Target, a restriction endonuclease type II DpnII-like domain-containing protein from Streptococcus: MEFKAQATAPFIKDNWGIEVPVDKSERRFDVAVFSKDKHKLWLIETNYYGGGGSKLKAVAGEFTELSQFITKSTDDVNFVWVTDGQGWKTAHLPLAEAFGHITHVFNLDMLKQGYLHDLFR

Starting binder: SAKEIMKRILKDSVKGNEEAKLKLYSFIGLLFGNPSEVKKKFEKMSKKDRKKWLKKLFKENPWFSDILGDEDEDEIFDFDLDD

Folding the sequences together gives this model.
């Protein structure tokens, strides 16, 4: 397993040979995890929202669209969203909708329990 | 829609679908803040007890009503436990 913080589509193509379907070439993913043996890539975005606001709906919508775009284009690339914070209590509708379109949404406690490592196996 | 998505997650989680259960634990953890305790209890419950527990959660939390609209818990959980 190899990983890259702040990964871009050009880095992933040049180093791992995978075309990442992105809406713009300058998009950076917080972490990219690559399995050569499985020829699989996980693109991970993380955030935390302690307070409410319009950005919660915007980010849930953005990641829903991104996940759908990736899934539509390839089976080798997986999108993972890790999020937490009490702000989500104010945005439970867009959150619930995102859960229908994003296969992997984890909270921080699930990371502590090893669910992300289990996903990579 | 948010309603249909949540109904599917609730139904499939009660029936033991692993992907649906993970989504349920993640969603509940984001809203309640105790996903590990919820997971421990839910995993050990029968399908009947899971349904009963989720019905209680719906009644006690207004944000479920926001997602599920005008359907009550008896309508949301009106599905067979056996396939």
């Amino acid at each position: 397993m190899e990983f890259k913080a702040q990964a871009t589509a050009p880095f992933i193509k040049d180093n791992w040979g995978i075309e990442v379907p992105v809406d713009k070439s300058e998009r950076r993913f917080d972490v990219a995890v690559f399995s050569k043996d499985k020829h699989k890539l996980w693109l991970i975005e993380t955030n935390y929202y302690g307070g409410g606001g319009s950005k919660l709906k915007a980010v849930a919508g953005e990641f829903t669209e991104l996940s759908q775009f990736i899934t539509k284009s390839t089976d080798d690339v997986n999108f993972v969203w890790v999020t937490d914070g009490q702000g989500w209590k104010t945005a439970h509708l867009p959150l619930a909708e995102a859960f229908g379109h994003i296969t992997h949404v984890f909270n921080l406690d699930m990371l502590k329990q090893g669910y992300l490592h289990d996903l990579f196996r | 829609s948010a309603k249909e998505i949540m109904k599917r997650i609730l139904k499939d989680s009660v029936k033991g679908n692993e992907e649906a259960k993970l989504k349920l634990y993640s969603f509940i953890g984001l809203l309640f803040g105790n996903p590990s305790e919820v997971k421990k209890k839910f995993e050990k419950m029968s399908k009947k007890d899971r349904k009963k527990w989720l019905k209680k959660l719906f009644k006690e939390n207004p944000w479920f009503s926001d997602i599920l609209g005008d359907e009550d818990e008896d309508e949301i959980f009106d599905f067979d436990l056996d396939d």

All structures and binding effects here are computed predictions, not experimental measurements.

## Mutant 1: F27I, D66I

Binder F27 rests against target L95, A96 and F99, and binder D66 hydrogen-bonds to target H92. In silico, affinity falls far below that of the starting design, which remains the current lead. The model cannot place this mutant reliably. Isoleucine cannot replace D66's hydrogen bond, but either mutation could be responsible.

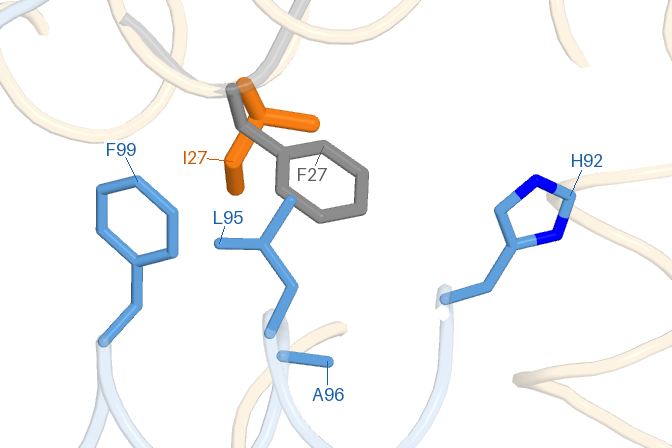
F27I near target H92, L95, A96 and F99, with the old side chain gray, the new one orange and target residues blue. Only one of the repeated predictions is pictured each time, with dashes for its possible hydrogen bonds; the text counts only contacts that most of the models share.

## Mutant 2: K39R, M45L, W63F

K39 lies against target Y115, W63 meets target H92, and M45 has no stable contact. Predicted recognition improves, and this mutant becomes the current lead. R39 only grazes target Q113 and Y115, and L45 makes no lasting contact. F63 adds target K89 while binder D66 settles against H92, so the smaller ring may fit better.

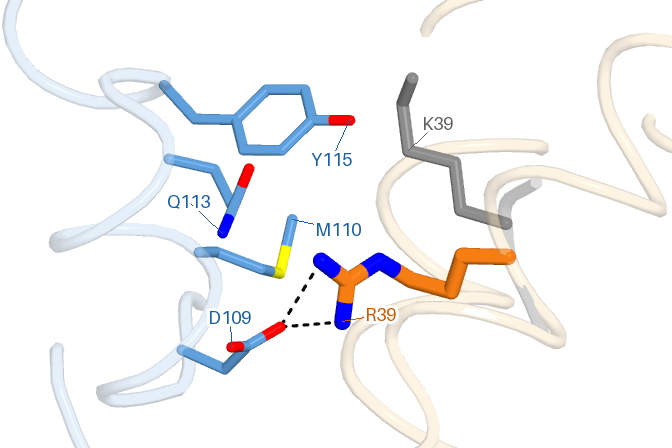
K39R near target Q113 and Y115.

## Mutant 3: I5V, F27L, F63L

I5 touches target E97 and G100, F27 covers L95, A96 and F99, and F63 meets K89 and H92. The predicted effect is favorable, and all three carry forward. V5 trades target E97 for F99, L27 gives up A96, and L63 keeps both partners. Binder A2, Y25 and L31 pick up target L93, M110 and L95 respectively, although S26 and S36 each lose a hydrogen bond. Smaller hydrophobic side chains may let the helices seat more closely.

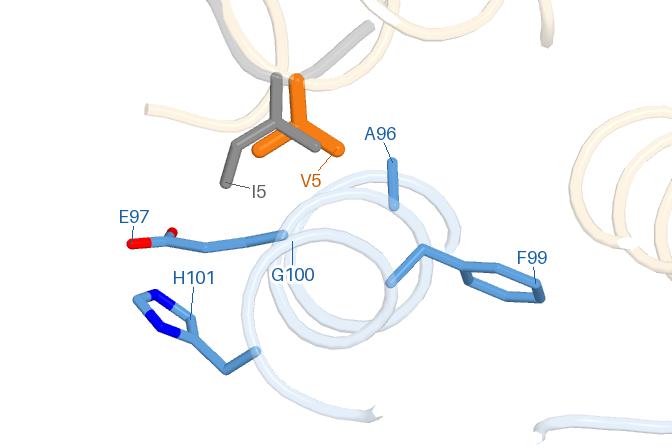
I5V near target E97, F99 and G100.

## Mutant 4: L22K, P35S

L22 contacts target M110 and Y115, and P35 sits against target D109. Predicted verdict: a gain, making this the current lead. K22 retains only Y115. S35 keeps D109 and adds a hydrogen bond to target N107, which proline cannot make and which plausibly contributes.

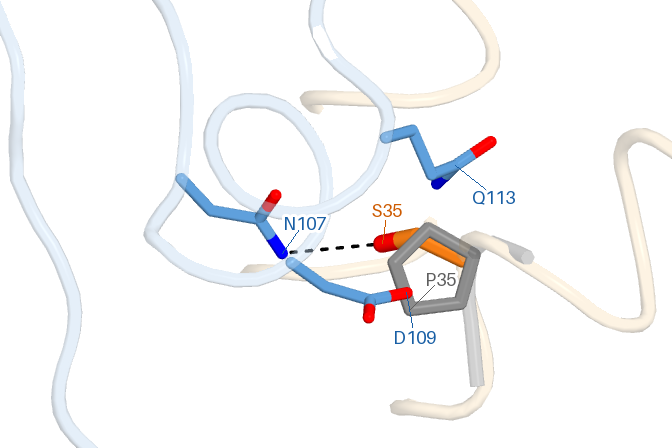
P35S near target N107 and D109.

## Mutant 5: A2L, K23F, D66N

A2 touches target L93. K23 hydrogen-bonds to the backbone of target F99 and lies along F99 and T103, while D66 bonds to target H92. Computed affinity drops sharply from the current lead, and no dependable pose emerges. Phenylalanine cannot supply lysine's hydrogen bond, one possible cause among three.

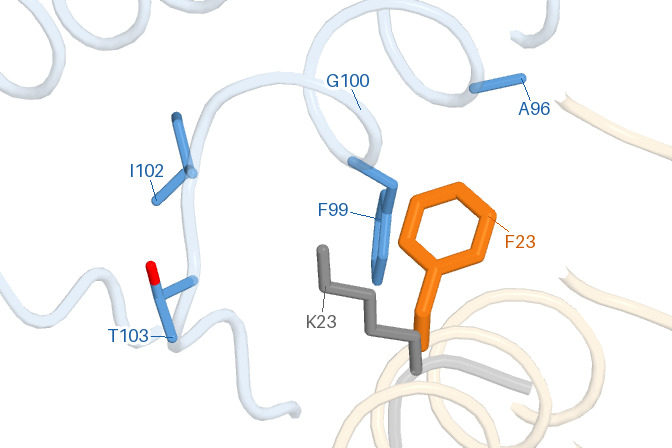
K23F overlaid on the earlier design's pose, near target F99 and T103.

## Mutant 6: L31G, L57I

L31 nestles against target W88, H92 and L95, while L57 has no persistent contact. Modelled recognition is much poorer than in the current lead. G31 forms backbone hydrogen bonds to target D84 and Q86, and binder L30 and F32 reach target W88 and K89. This rearrangement apparently fails to replace leucine's hydrophobic bulk, and glycine may also loosen the helix.

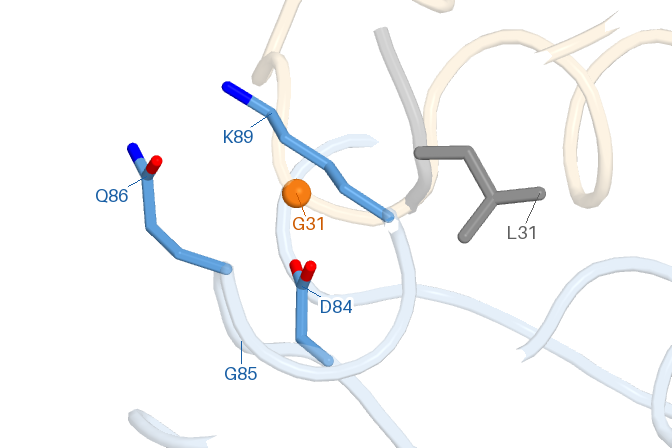
L31G near target D84 and Q86, with the old binder overlaid on the new pose.

## Mutant 7: S1Q, L63E, I67V

S1 brushes target E97, L63 meets K89 and H92, and I67 contacts H92, L93 and A96. The predicted effect is strongly unfavorable. Q1 has no stable partner, V67 keeps all of isoleucine's, and E63 scarcely reaches H92. Lost nonpolar contact at 63 is the likeliest explanation.

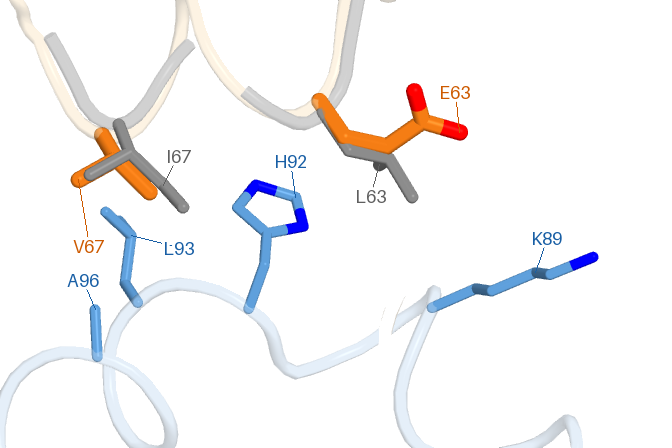
I67V and L63E near target K89, H92, L93 and A96.

## Mutant 8: A2V, S26D, I67T

A2 and I67 both touch target L93. S26 fits against target F99 and M110 and hydrogen-bonds to the V105 backbone. Predicted verdict: a heavy loss, with the binder's placement uncertain. Aspartate brings charge between hydrophobic side chains and threonine brings polarity to a largely nonpolar patch, so both could be costly.

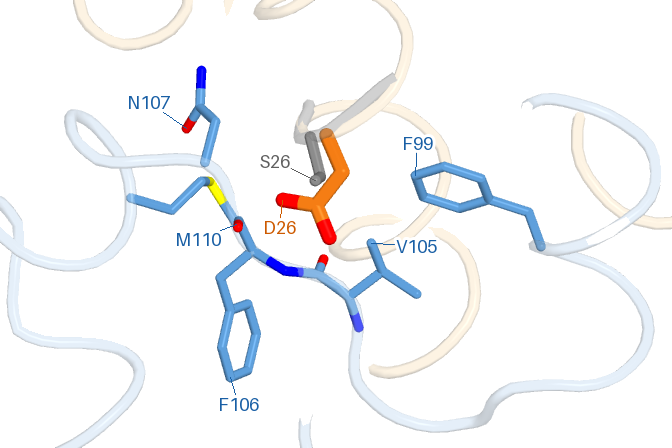
S26D overlaid on the earlier design's pose, near target F99, V105 and M110.

## Mutant 9: Y25F, S26M, L63R

Y25 and S26 share target M110, and L63 lies against target K89 and H92. In silico, affinity declines steeply, and the complex is not reliably modelled. Methionine may overfill serine's space, and arginine puts positive charge near target K89.

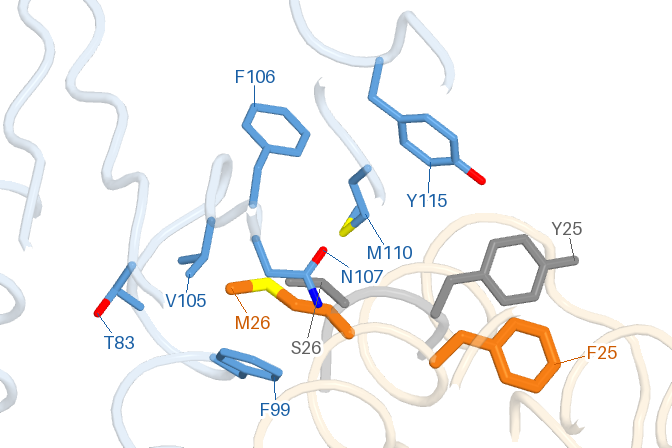
S26M and Y25F near target F99, V105 and M110.

## Mutant 10: L30H, S35N, I67N

L30 contacts target T83, D84, L95, F99 and N107. S35 bonds to N107, and I67 meets target H92, L93 and A96. Predicted recognition is far weaker, with no trustworthy pose. Turning two hydrophobic contacts polar is a plausible cause.

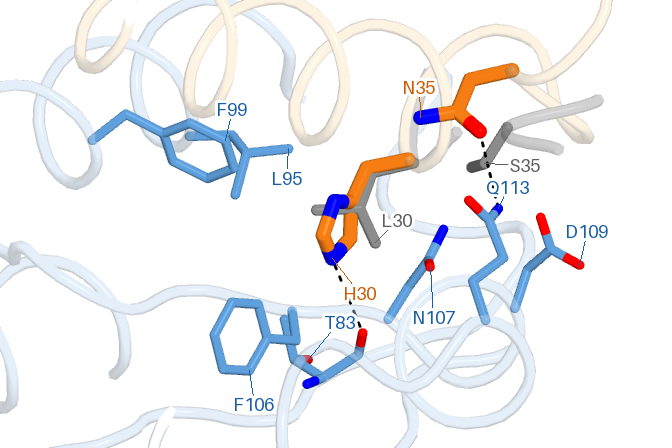
L30H and S35N near target L95, F99, N107 and D109.

## Mutant 11: A2R, L27F, R39Y

A2 touches target L93, and L27 meets L95 and F99. In the current lead, R39 hydrogen-bonds to target Q113 and Y115. The computed effect is highly unfavorable. R2 moves to target A96, F27 regains A96, and Y39 keeps Q113 but leaves Y115. Binder V5 loses target F99 and G100, suggesting that added bulk displaces the first helix, despite new contacts from binder K22, S26 and S36.

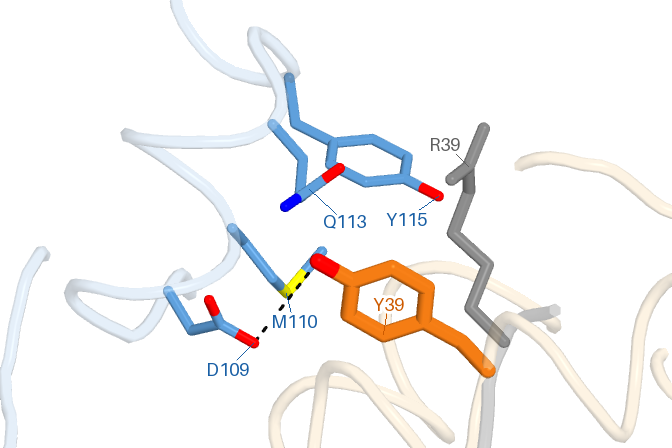
R39Y near target Q113 and Y115.

## Mutant 12: S1K, S35R, L63S

S1 grazes target E97, S35 meets N107 and D109, and L63 meets K89 and H92. Predicted verdict: a large loss. K1 still grazes E97, R35 finds no lasting partner, and S63 hardly reaches H92. Binder S36 and D66 lose their hydrogen bonds to target D109 and H92, so both regions appear to loosen.

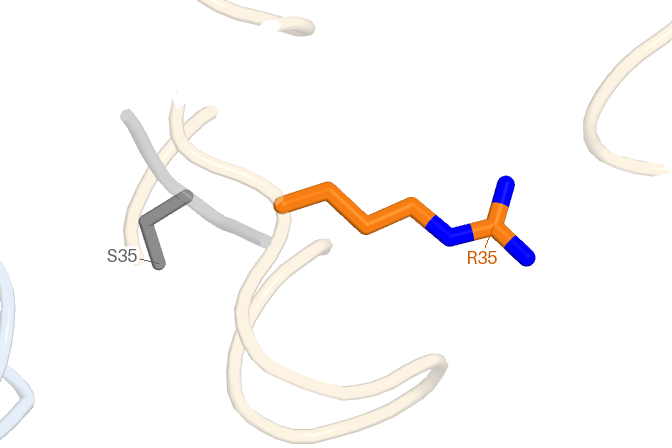
S35R, with the old binder overlaid on the new pose and no target residue close enough to draw.

## Mutant 13: V5I, E19K, S26N

V5 contacts target F99 and G100, E19 skims T103 and H104, and S26 sits by F99, V105 and M110. Modelled affinity ends up far below the current lead's. I5 swaps F99 for E97, and K19 loses contact. N26 keeps serine's partners and adds target F106 and a hydrogen bond to N107. However, binder Y25, L30 and L31 lose target M110, F99 and L95 respectively, so the larger residue may prop the helix away.

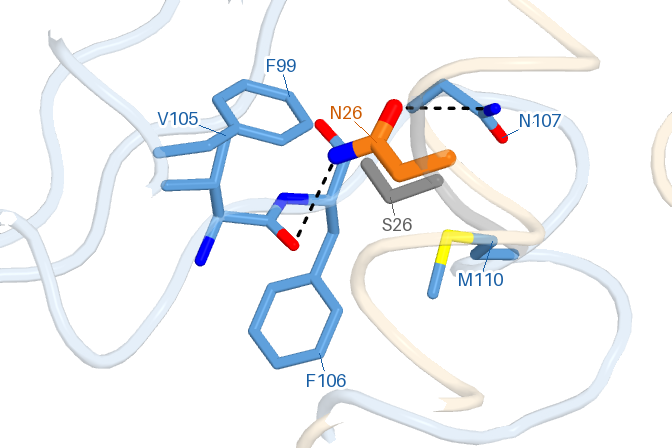
S26N near target F99, V105, F106, N107 and M110.

## Mutant 14: A2M, K23Q, S35A

A2 touches target L93, K23 engages F99 and T103, and S35 bonds to N107. Recognition is predicted to be much worse. M2 adds target A96, Q23 keeps the F99 backbone bond but loses T103, and A35 only brushes N107 and D109. Binder V5 and L30 also lose target F99 and D84. The missing serine hydroxyl and several lost contacts may add up.

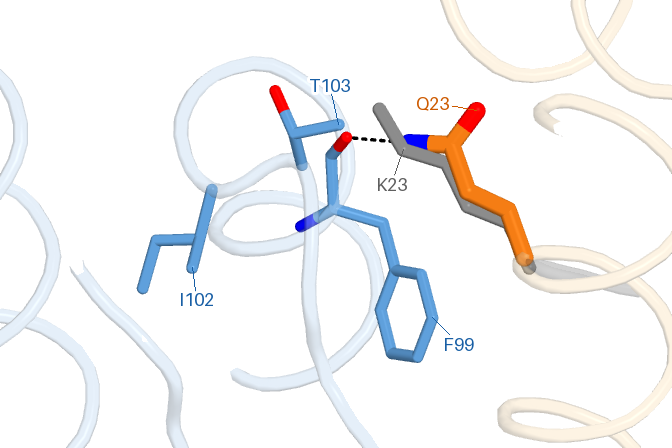
K23Q near target F99 and T103.

## Mutant 15: K23L, S35K, L63S

K23 and S35 hydrogen-bond to target F99 and N107, and L63 covers K89 and H92. The predicted effect is severely unfavorable, and no convincing pose is found. Leucine cannot make K23's bond, and serine offers little nonpolar surface at 63, but the causes cannot be separated.

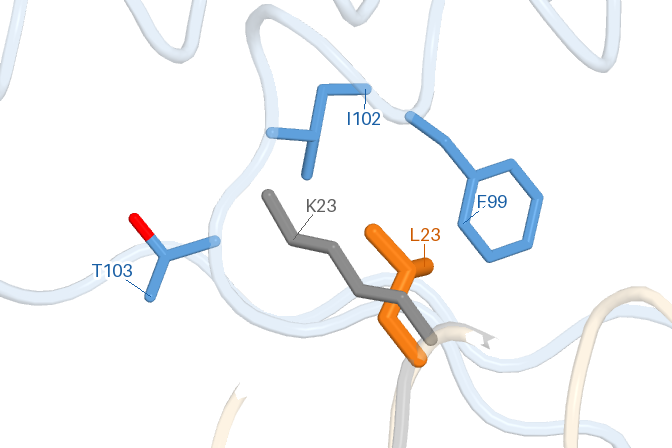
K23L overlaid on the earlier design's pose, near target F99 and T103.

## Mutant 16: K22V, L31G, D66E

K22 touches target Y115, L31 meets W88, H92 and L95, and D66 bonds to H92. Computed verdict: a major loss. V22 adds target F106, but G31 only skims K89 and H92, and E66 leaves H92 to graze L93. As in mutant 6, removing L31's side chain probably hurts, here alongside a lost hydrogen bond.

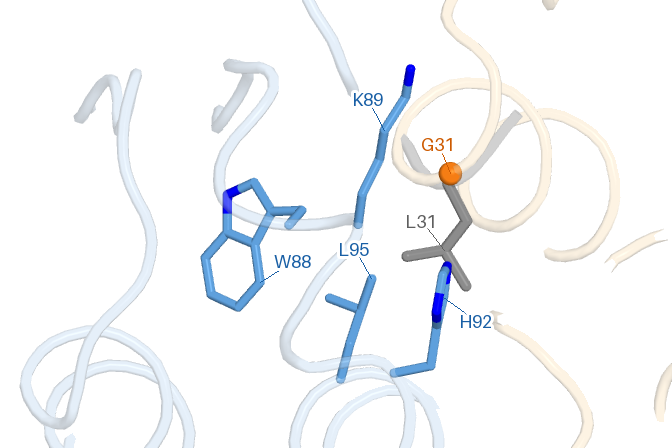
L31G near target W88, K89, H92 and L95.

## Mutant 17: Y25W, L30F

Y25 leans on target M110, and L30 fills a site that includes target L95 and F99. In silico, affinity is far lower than the current lead's, and the binding mode is unresolved. Both replacements are larger, so crowding is a reasonable guess.

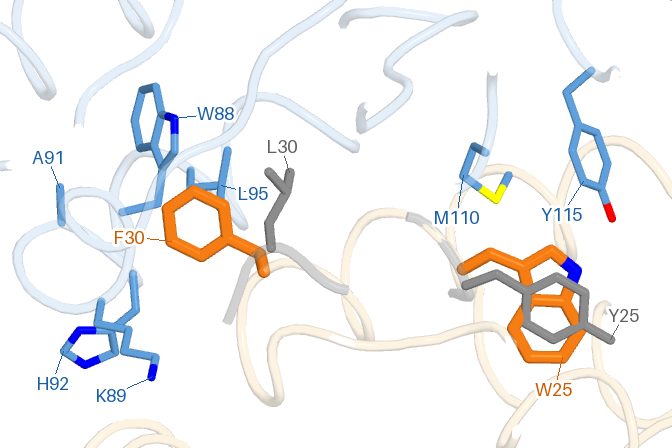
L30F and Y25W overlaid on the earlier design's pose, near target W88, L95 and M110.

## Mutant 18: L27M, R39L

L27 contacts target L95 and F99, and R39 bonds to Q113 and Y115. Predicted recognition is about equal to that of the current lead, which is retained. M27 trades L95 for A96, and L39 still rests against Y115 without hydrogen bonds. R39's bonds may be dispensable, unless the two mutations offset each other.

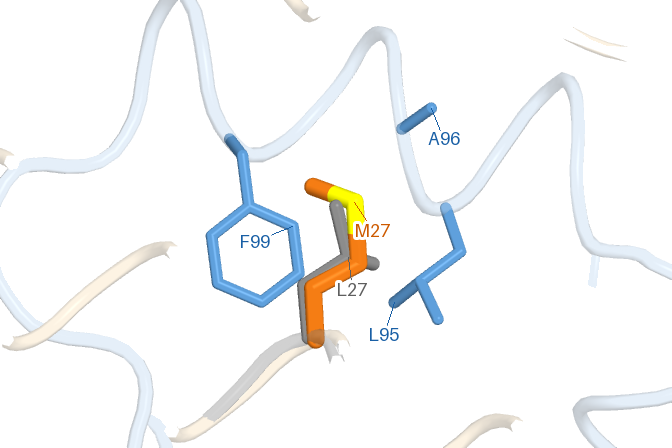
L27M near target L95, A96 and F99.

## Mutant 19: E19Y, K23M, S26I

E19 lightly touches target T103 and H104, while K23 and S26 bond to the backbone of target F99 and V105. The predicted effect is strongly unfavorable, with no reliable placement. Neither methionine nor isoleucine has a side chain able to maintain those bonds, which may explain it.

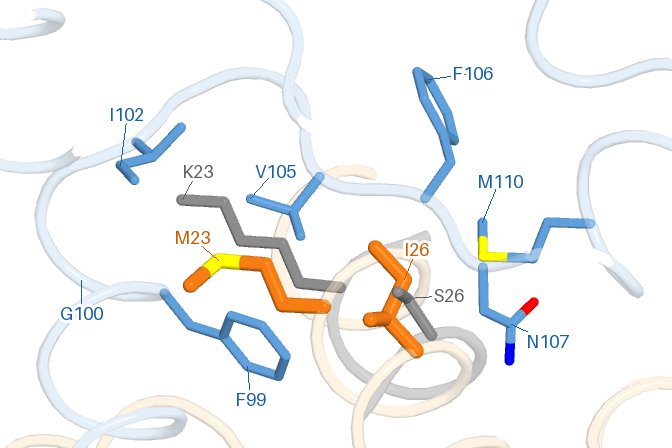
S26I and K23M near target F99, V105 and M110.

## Final design and target preferences

The best design is mutant 4, carrying I5V, L22K, F27L, P35S, K39R, M45L and W63L. It is predicted to bind far better than the start, with a confidently modelled interface.

Final sequence: SAKEVMKRILKDSVKGNEEAKKKLYSLIGLLFGNSSEVRKKFEKLSKKDRKKWLKKLFKENPLFSDILGDEDEDEIFDFDLDD

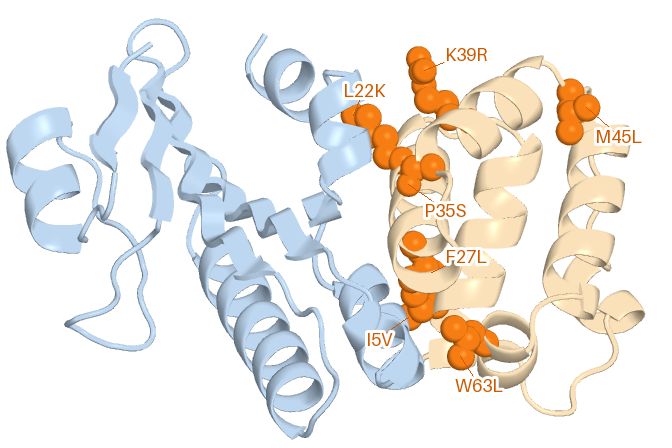
The final complex, with the target pale blue, the binder pale orange and side chains that differ from the start as orange spheres.

The predictions favor aliphatic side chains over the target surface running from W88 to F99. Binder L27, L30 and L31 cover target L95 and its neighbors, L63 and I67 meet target H92, and small A2 and V5 sit against target L93 and F99. Methionine appears tolerable at 27.

Around this core, they favor specific hydrogen bonds: binder K23 to the target F99 backbone, a small S26 to the V105 backbone, S35 to N107 and D66 to H92. Beside target Y115, position 39 seems to accept arginine or leucine.

The models disfavor mutants with larger residues at binder positions 2 or 26, rings at 30, glycine at 31, polar residues at 63 or 67, or replacements for K23, S35 or D66. Every mutation was tested in combination, so these preferences are inferences rather than isolated effects.